# Helices 4 and 5 of a minibinder against glycine cleavage system H protein

The target was the glycine cleavage system H protein from Naegleria.

Target sequence: MFSLARITKNTSRNFRQLQSLNFVQRQSYATVKYSKDHEWVRFESGKQAVVGISEEAQSKLGEIVHVALSVKVGDVIQASSVIGEVESVKSVSEVYSPVSGKITAVNAVLNDNPGVVNESAEADGWMIKLEFEQEAEELMSKDAYQKYCEEQEH

Starting design, an 80-residue minibinder: SAEAEAERLLDYIERNDEAGYEEFPFLKEAYRDGPGLSAEERLARFLRFAFSQPGPEMRALARAAIRVGARRREERERRQ

Backbone model:
Amino acid sequence: MFSLARITKNTSRNFRQLQSLNFVQRQSYATVKYSKDHEWVRFESGKQAVVGISEEAQSKLGEIVHVALSVKVGDVIQASSVIGEVESVKSVSEVYSPVSGKITAVNAVLNDNPGVVNESAEADGWMIKLEFEQEAEELMSKDAYQKYCEEQEH
Amino acid sequence: SAEAEAERLLDYIERNDEAGYEEFPFLKEAYRDGPGLSAEERLARFLRFAFSQPGPEMRALARAAIRVGARRREERERRQ
Repeated sequence: MFSLARITKNTSRNFRQLQSLNFVQRQSYATVKYSKDHEWVRFESGKQAVVGISEEAQSKLGEIVHVALSVKVGDVIQASSVIGEVESVKSVSEVYSPVSGKITAVNAVLNDNPGVVNESAEADGWMIKLEFEQEAEELMSKDAYQKYCEEQEH
Repeated sequence: SAEAEAERLLDYIERNDEAGYEEFPFLKEAYRDGPGLSAEERLARFLRFAFSQPGPEMRALARAAIRVGARRREERERRQ
């Protein structure tokens, strides 16, 4: 069966109730988008968003030895602002937020266990949670992001 | 300088050389409980140890080691 997500994008704030029913009926409605800088955002209920780095990013970085988040609960951040750094055996990279909003949580596990990002980048390796306001421009669906990564290989 | 120190440190880490423990005694602590580590594993142990330390000097050495290591890897790839 076809996914109707593409055709319903303009439908449907009139269908706000229908979106709610779809989320309940489907059991898992979190939408994930990706930036060109290899961050992901997962949109969850209640305007909560979760941010981390992608599996592609952690694979390119190699073994992560330190995560230094530069934001704290209560901070208001803009899309594309720096939220921290990841240091690996190969490199140091800045992490940028794909969304704006107010920070509601920072993943304290990463202070003592940065390798969780290698093991579970897009799940337990999350970095911040926020009350989401606005997306950065040019965020990609998972499929578009996968094509983007393939094109970067030459 | 931190980069000159990092060059020597990486040499000792790669060789797993007893002389490295004389100049960098903290390597014994960083490698503790890890017999048979590869050079890459030893580097990761050093970096995790260094980032756990208070103060900026160990962190500066760790970041220099990351930069020097990256340069060395790029040089090897160009020669292949």

Structures and outcomes alike were computed: each verdict rested on how a prediction model judged the interface, and no assay was run.

## The outer positions of helices 4 and 5

Trial 1 combined S52K + R63K + A70E, the first on binder helix 4 and the others on helix 5. With these mutations, binding was predicted to come out stronger than for the template, here the starting design. R63 had formed salt bridges with target E85 and E87, and K63 kept both. Residue 52 had no steady target contact before or after. A70 had only grazed target K90, and E70 touched K90 and S91 just as lightly. The contacts did not explain the gain, and the three mutations could not be separated. All three were carried into the template.

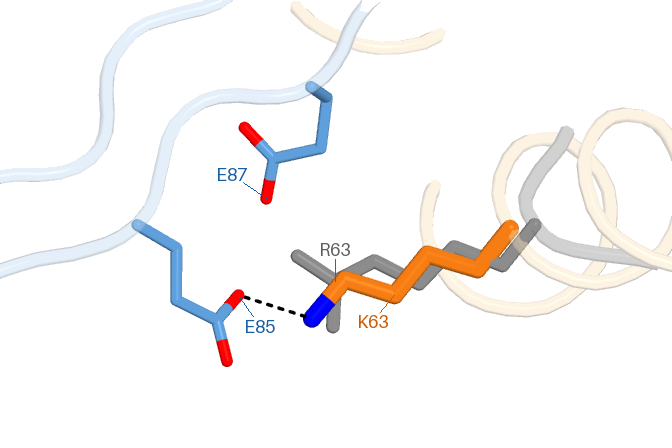
R63K in trial 1, with the old side chain in gray, the new one in orange and target residues E85 and E87 in blue. These views use one predicted model apiece and draw its polar contacts as dashes; only those that persist from model to model count as bonds in the text.

Trial 2 tested L43A on helix 4. What the mutation was predicted to do to binding was weaken it. In the template, L43 made slight contact with target V89, in a loop. The model did not place the A43 variant with confidence, so its contacts could not be read. Alanine is smaller than leucine and probably left V89 with less apolar cover. The template kept L43.

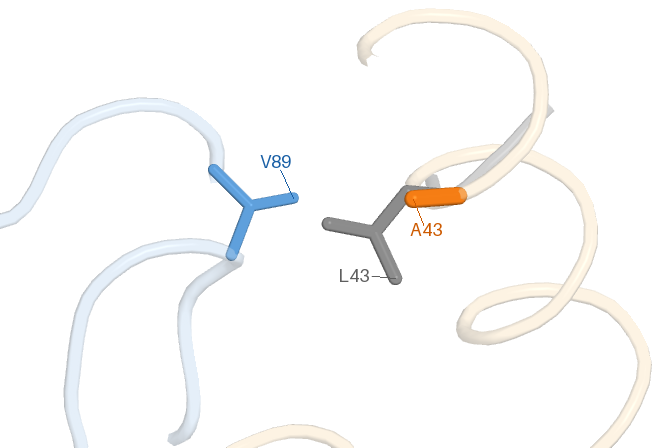
L43A in trial 2, shown beside target residue V89.

## The faces turned toward V65, V89 and S91

Trial 3 combined A44M + F51K on helix 4 with I66T on helix 5. After these mutations, the binder was predicted to hold on to the target far more loosely than the template did. A44 had lightly touched target E63, V65 and V89. F51 had lain against V65, H66 and E87, and I66 against E87, S91 and V92. No reliable placement emerged for the variant. Two apolar side chains had become polar, which may have cost contact with the target's valines, but the trial could not apportion the loss. The template was unchanged.

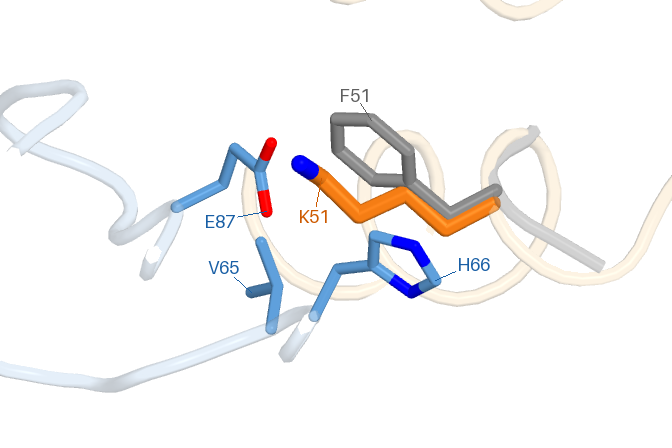
F51K in trial 3, with the variant laid onto the earlier design's pose, near target residues V65, H66 and E87.

Trial 4 combined A44V + L47Y on helix 4 with E70W on helix 5. With them, binding was predicted to be far weaker than for the template. L47 had rested against target V65 and V89, while A44 and E70 had made only light contacts. The variant's pose was too uncertain to show what replaced them. All three new side chains were larger, so crowding was a possible cause, though no single mutation could be blamed. The template stood.

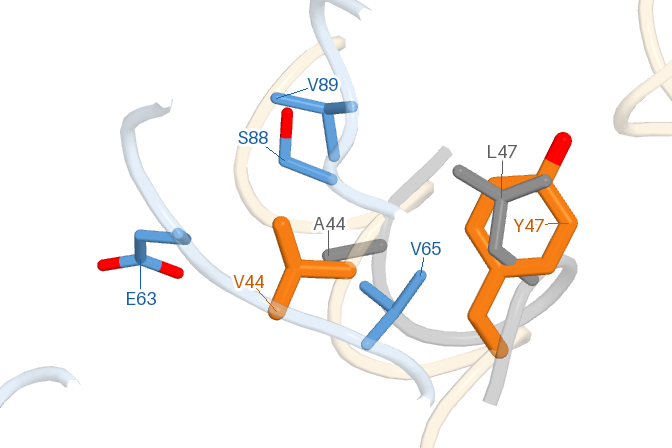
A44V and L47Y in trial 4, shown with target residues E63, V65, S88 and V89.

Trial 5 changed one helix 5 residue, R73K. The predicted effect on binding was to weaken it greatly. The R73 side chain had hydrogen-bonded to the backbone of target K90 and lain against that residue. With K73, the model settled on no dependable pose. Lysine keeps the positive charge but has fewer hydrogen-bonding groups than arginine, so charge alone was probably not enough here. R73 stayed in the template.

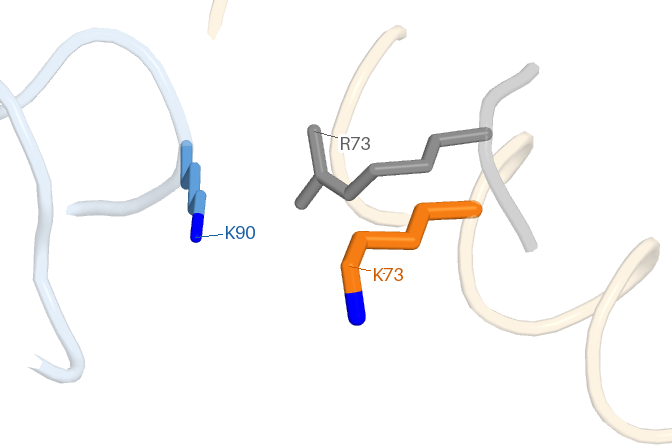
R73K in trial 5, shown beside target residue K90.

Trial 6 tested L47M alone. After it, the binder was predicted to grip the target far more loosely than the template did. L47 had packed against target V65 and V89 from helix 4. M47 is also apolar, yet the complex was no longer predicted with confidence. Methionine's longer, unbranched side chain may have filled the space between the valines less well. The template retained L47.

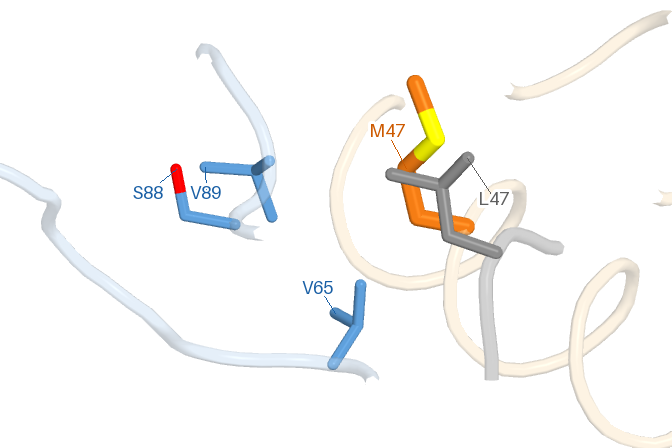
L47M in trial 6, shown with target residues V65, S88 and V89.

Trial 7 took I66T by itself. With this mutation, binding was predicted to come out far weaker than for the template. I66 had sat against target E87, S91 and V92 from helix 5; for T66, no trustworthy pose was available. Threonine is smaller and carries a hydroxyl group, so lost apolar contact was the likely cause. This one substitution was enough for a large predicted loss, and I66 was kept.

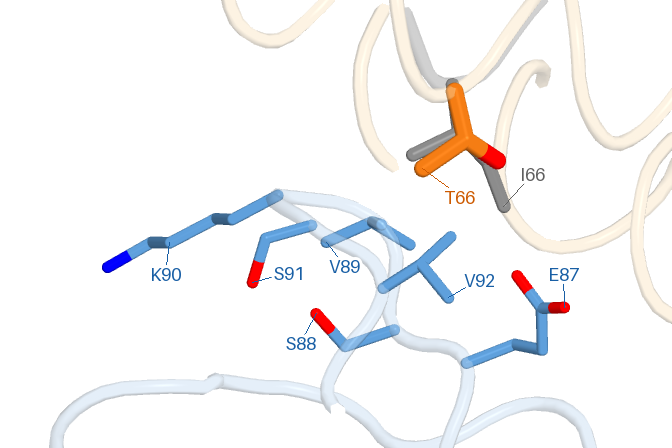
I66T in trial 7, shown with target residues E87, S88, V89, K90, S91 and V92.

Trial 8 combined A44Y + L47Y + R73E. What the set was predicted to do to binding was weaken it severely. It replaced the light contacts of A44, the packing of L47 on target V65 and V89, and the hydrogen bond from R73 to the backbone of K90. The variant's placement remained unresolved. E73 brought a negative charge to a position that had held a positive one, a plausible contributor, but the three effects could not be divided. The template did not change.

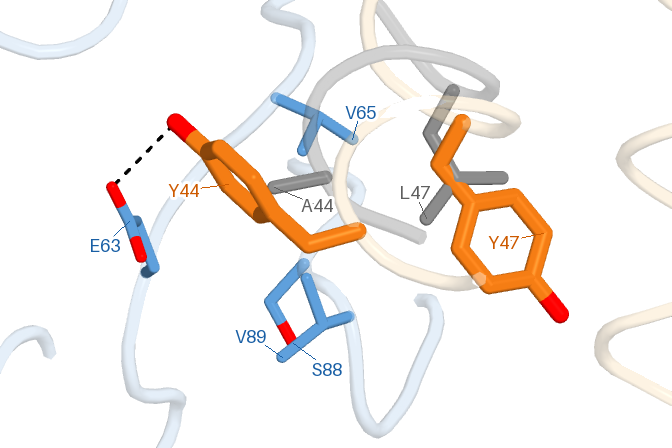
A44Y and L47Y in trial 8, shown with target residues E63, V65, S88 and V89.

Trial 9 combined L43F + L47D + R48I, all on helix 4. After these mutations, the binder was predicted to hold the target far more loosely than the template did. R48 had formed a salt bridge with target E63, hydrogen-bonded to the backbone of I64 and packed on V65. L47 had covered V65 and V89, and L43 had brushed V89. The model offered no firm pose for the variant. D47 placed a charge where an apolar side chain had been, and I48 could not form a salt bridge; either may have contributed. The template was retained.

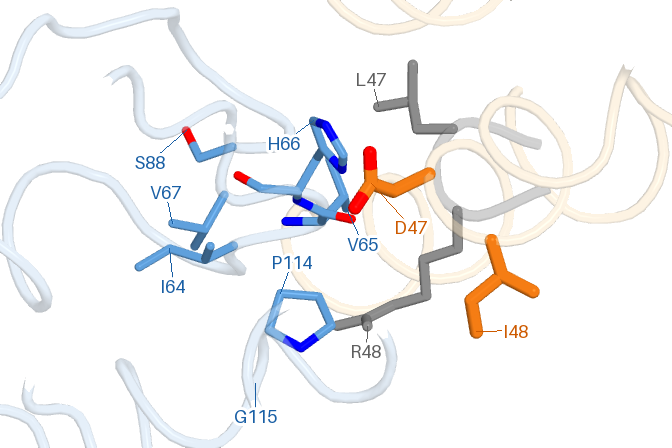
R48I and L47D in trial 9, with the variant laid onto the earlier design's pose, near target residues I64, V65, H66, V67, S88, P114 and G115.

Trial 10 tested F51R alone. With R51, binding was predicted to be far weaker than for the template. The F51 ring had lain against target V65, H66 and E87, whereas the variant gave no confident arrangement. Arginine could in principle attract E87, but that apparently did not make up for losing an aromatic, apolar side chain beside V65 and H66. F51 remained.

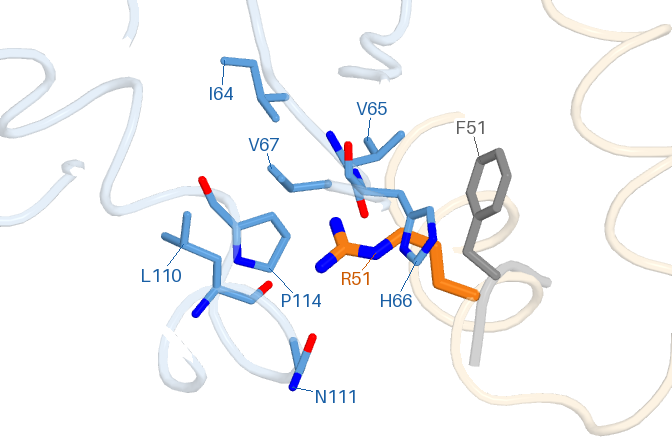
F51R in trial 10, with the variant laid onto the earlier design's pose, near target residues I64, V65, H66, V67, L110, N111 and P114.

Trial 11 isolated L43F, previously tried only alongside L47D and R48I. The mutation was predicted to strengthen binding by a large margin. L43 had only skimmed target V89; F43 packed firmly against it. Elsewhere, R48 no longer packed on V65, nor I66 on E87. The larger aromatic side chain probably gave V89 better apolar cover, outweighing those losses. F43 joined the template.

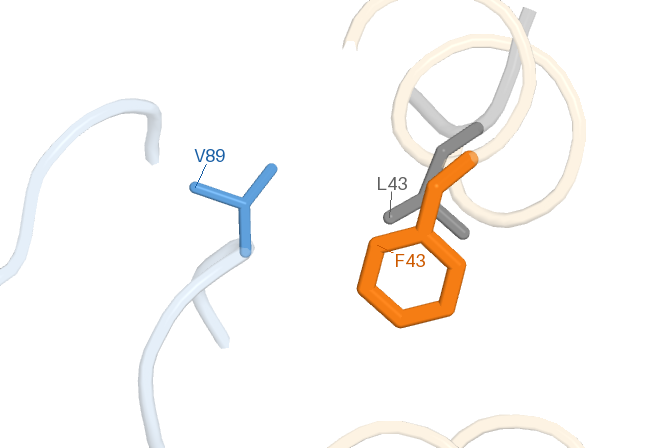
L43F in trial 11, shown beside target residue V89.

## Helix 5 beside E85, E87 and V92

Trial 12 combined A44S + R59K + K63L. After these mutations, the binder was predicted to hold on to the target more loosely than the template did. S44 gained a hydrogen bond to target E63, and R48 again packed on V65. K59, however, lost R59's faint contact with H66, and L63 rested on E87 without K63's salt bridges to E85 and E87 or its packing on V92. Losing the positive charge at 63 may have mattered most, although the mutations came together. The template was left as it was.

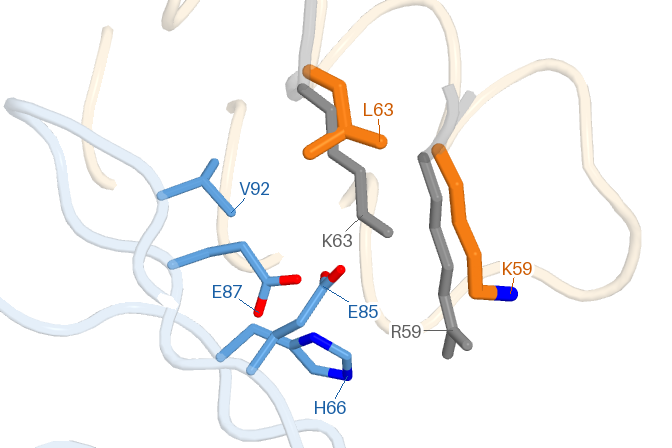
K63L and R59K in trial 12, shown with target residues H66, E85, E87 and V92.

Trial 13 tried K63Y alone. With Y63, binding was predicted to come out far weaker than for the template. Tyrosine hydrogen-bonded to target E87 and still packed on E87 and V92, while R48 regained its packing on V65 and its hydrogen bond to the backbone of I64. What disappeared was the pair of salt bridges from K63 to E85 and E87. An uncharged side chain probably suited these two acids less well. K63 was kept.

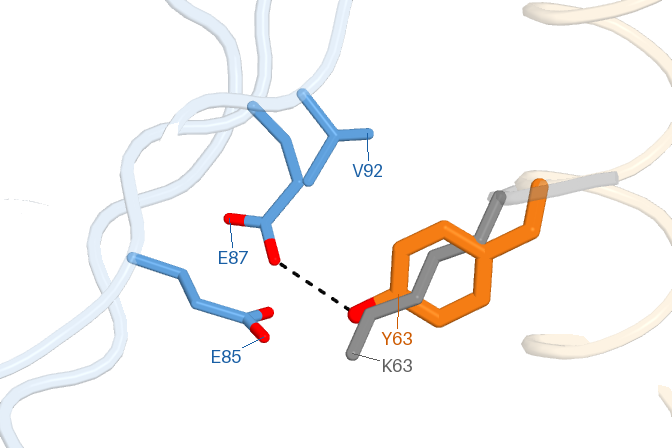
K63Y in trial 13, shown with target residues E85, E87 and V92.

Trial 14 replaced I66 with leucine, I66L. What this was predicted to do to binding was weaken it sharply. I66 had packed on target S91 and V92; L66 came without a confident pose. Leucine is as apolar as isoleucine and equal in size but branches differently, so the shape of the side chain probably mattered as well as its polarity. The template kept I66.

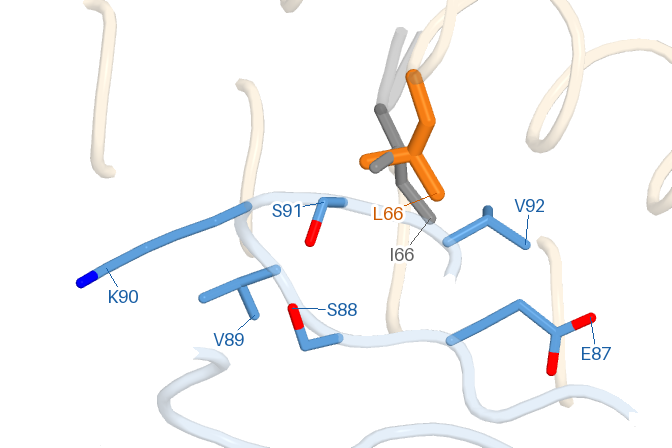
I66L in trial 14, shown with target residues E87, S88, V89, K90, S91 and V92.

## Helix 4 from residue 39 to R48

Trial 15 introduced A39P on helix 4. After it, the binder was predicted to hold on to the target more tightly than the template did. Neither A39 nor P39 had a steady target contact, so any effect was indirect. R48 regained its hydrogen bond to the backbone of I64 and its packing on V65, and K52 formed a salt bridge with target D112. In exchange, K63 lost its salt bridge with E87, I66 its packing on V92, and R73 its hydrogen bond to the backbone of K90. These mixed changes did not settle the cause. P39 entered the template.

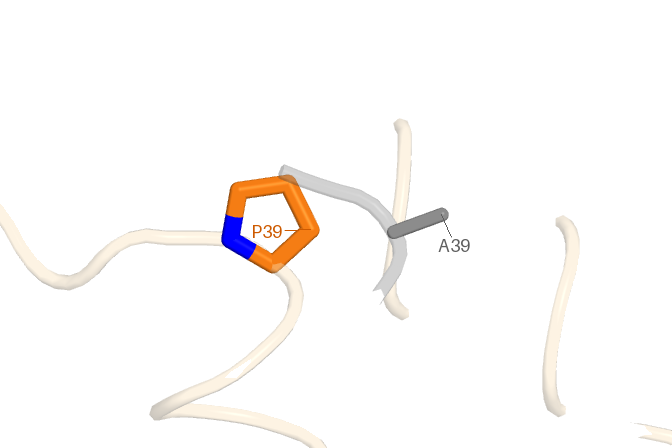
A39P in trial 15, where no target residue is close enough to be drawn.

Trial 16 tested R48K. With it, binding was predicted to be weaker than for the template. K48 kept the salt bridge with target E63 and the packing on V65 but lost the hydrogen bond to the backbone of I64. K52 also lost its salt bridge with D112, and I66 its packing on K90, while K63, I66 and R73 recovered the contacts lost in trial 15. Arginine's additional hydrogen-bonding groups probably let it serve E63 and I64 together. R48 stayed.

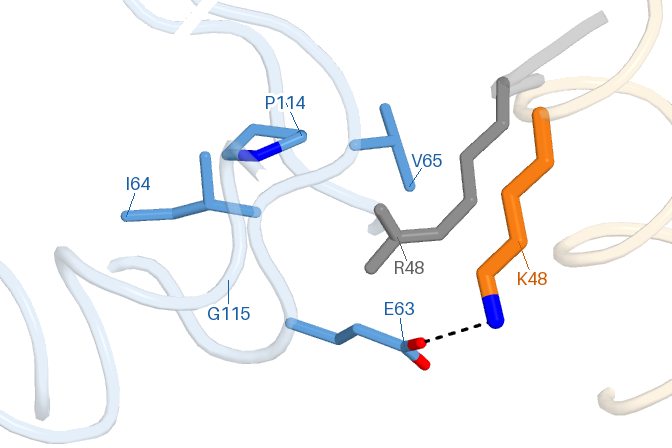
R48K in trial 16, shown with target residues E63, I64, V65, P114 and G115.

Trial 17 combined G20A on helix 2 with A44V + R48K on helix 4. The set was predicted to weaken binding greatly. Residue 20 had no steady target contact before or after. V44 packed on target E63, which A44 had only touched, while K48 again lacked the hydrogen bond to the backbone of I64, and K52 lost D112. An apolar valine against a charged glutamate was probably a poor exchange, but the contributions could not be separated. The template was unchanged.

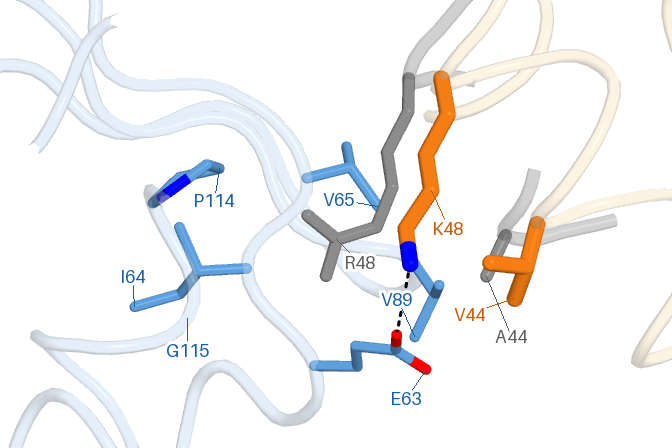
R48K and A44V in trial 17, shown with target residues E63, I64, V65, V89, P114 and G115.

## The final interface and what the target favors

The best design was the template from trial 15, carrying A39P, L43F, S52K, R63K and A70E. It was predicted to bind far more strongly than the starting design.

Final design: SAEAEAERLLDYIERNDEAGYEEFPFLKEAYRDGPGLSPEERFARFLRFAFKQPGPEMRALAKAAIRVGERRREERERRQ

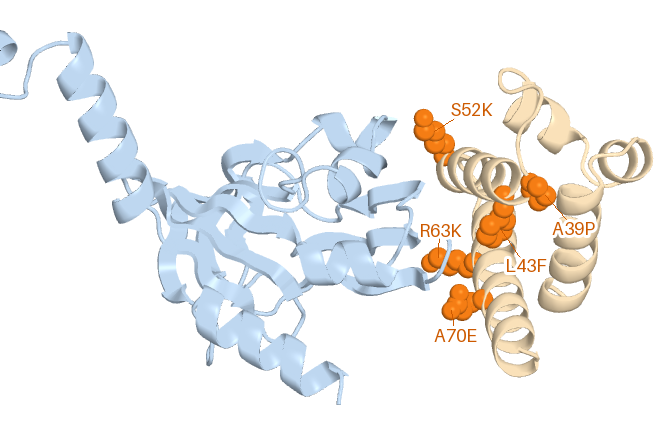
The whole final complex, with the target in pale blue, the binder in pale orange and the side chains that differ from the start as orange spheres.

The predictions favored an apolar strip on helix 4: phenylalanine at 43 against V89, leucine at 47 against V65 and V89, and phenylalanine at 51 against V65, H66 and E87. On helix 5, they favored isoleucine at 66, where neither threonine nor leucine was an adequate substitute.

Around this strip, the predictions favored positive side chains with specific partners. Arginine at 48 suited E63 and the backbone of I64, and arginine at 73 suited the backbone of the V89–K90 loop; lysine was predicted to be worse at both. At 63, beside E85 and E87, lysine and arginine both formed salt bridges, while tyrosine was clearly disfavored. Lysine at 52 could reach D112, though its own contribution was never isolated.

The predictions advised against shortening residue 43, placing a charge at 51, or changing 47 even to methionine. Larger side chains at 44 appeared only in losing combinations, so caution there is reasonable but unproven. The benefit of proline at 39 was predicted without a direct contact to explain it.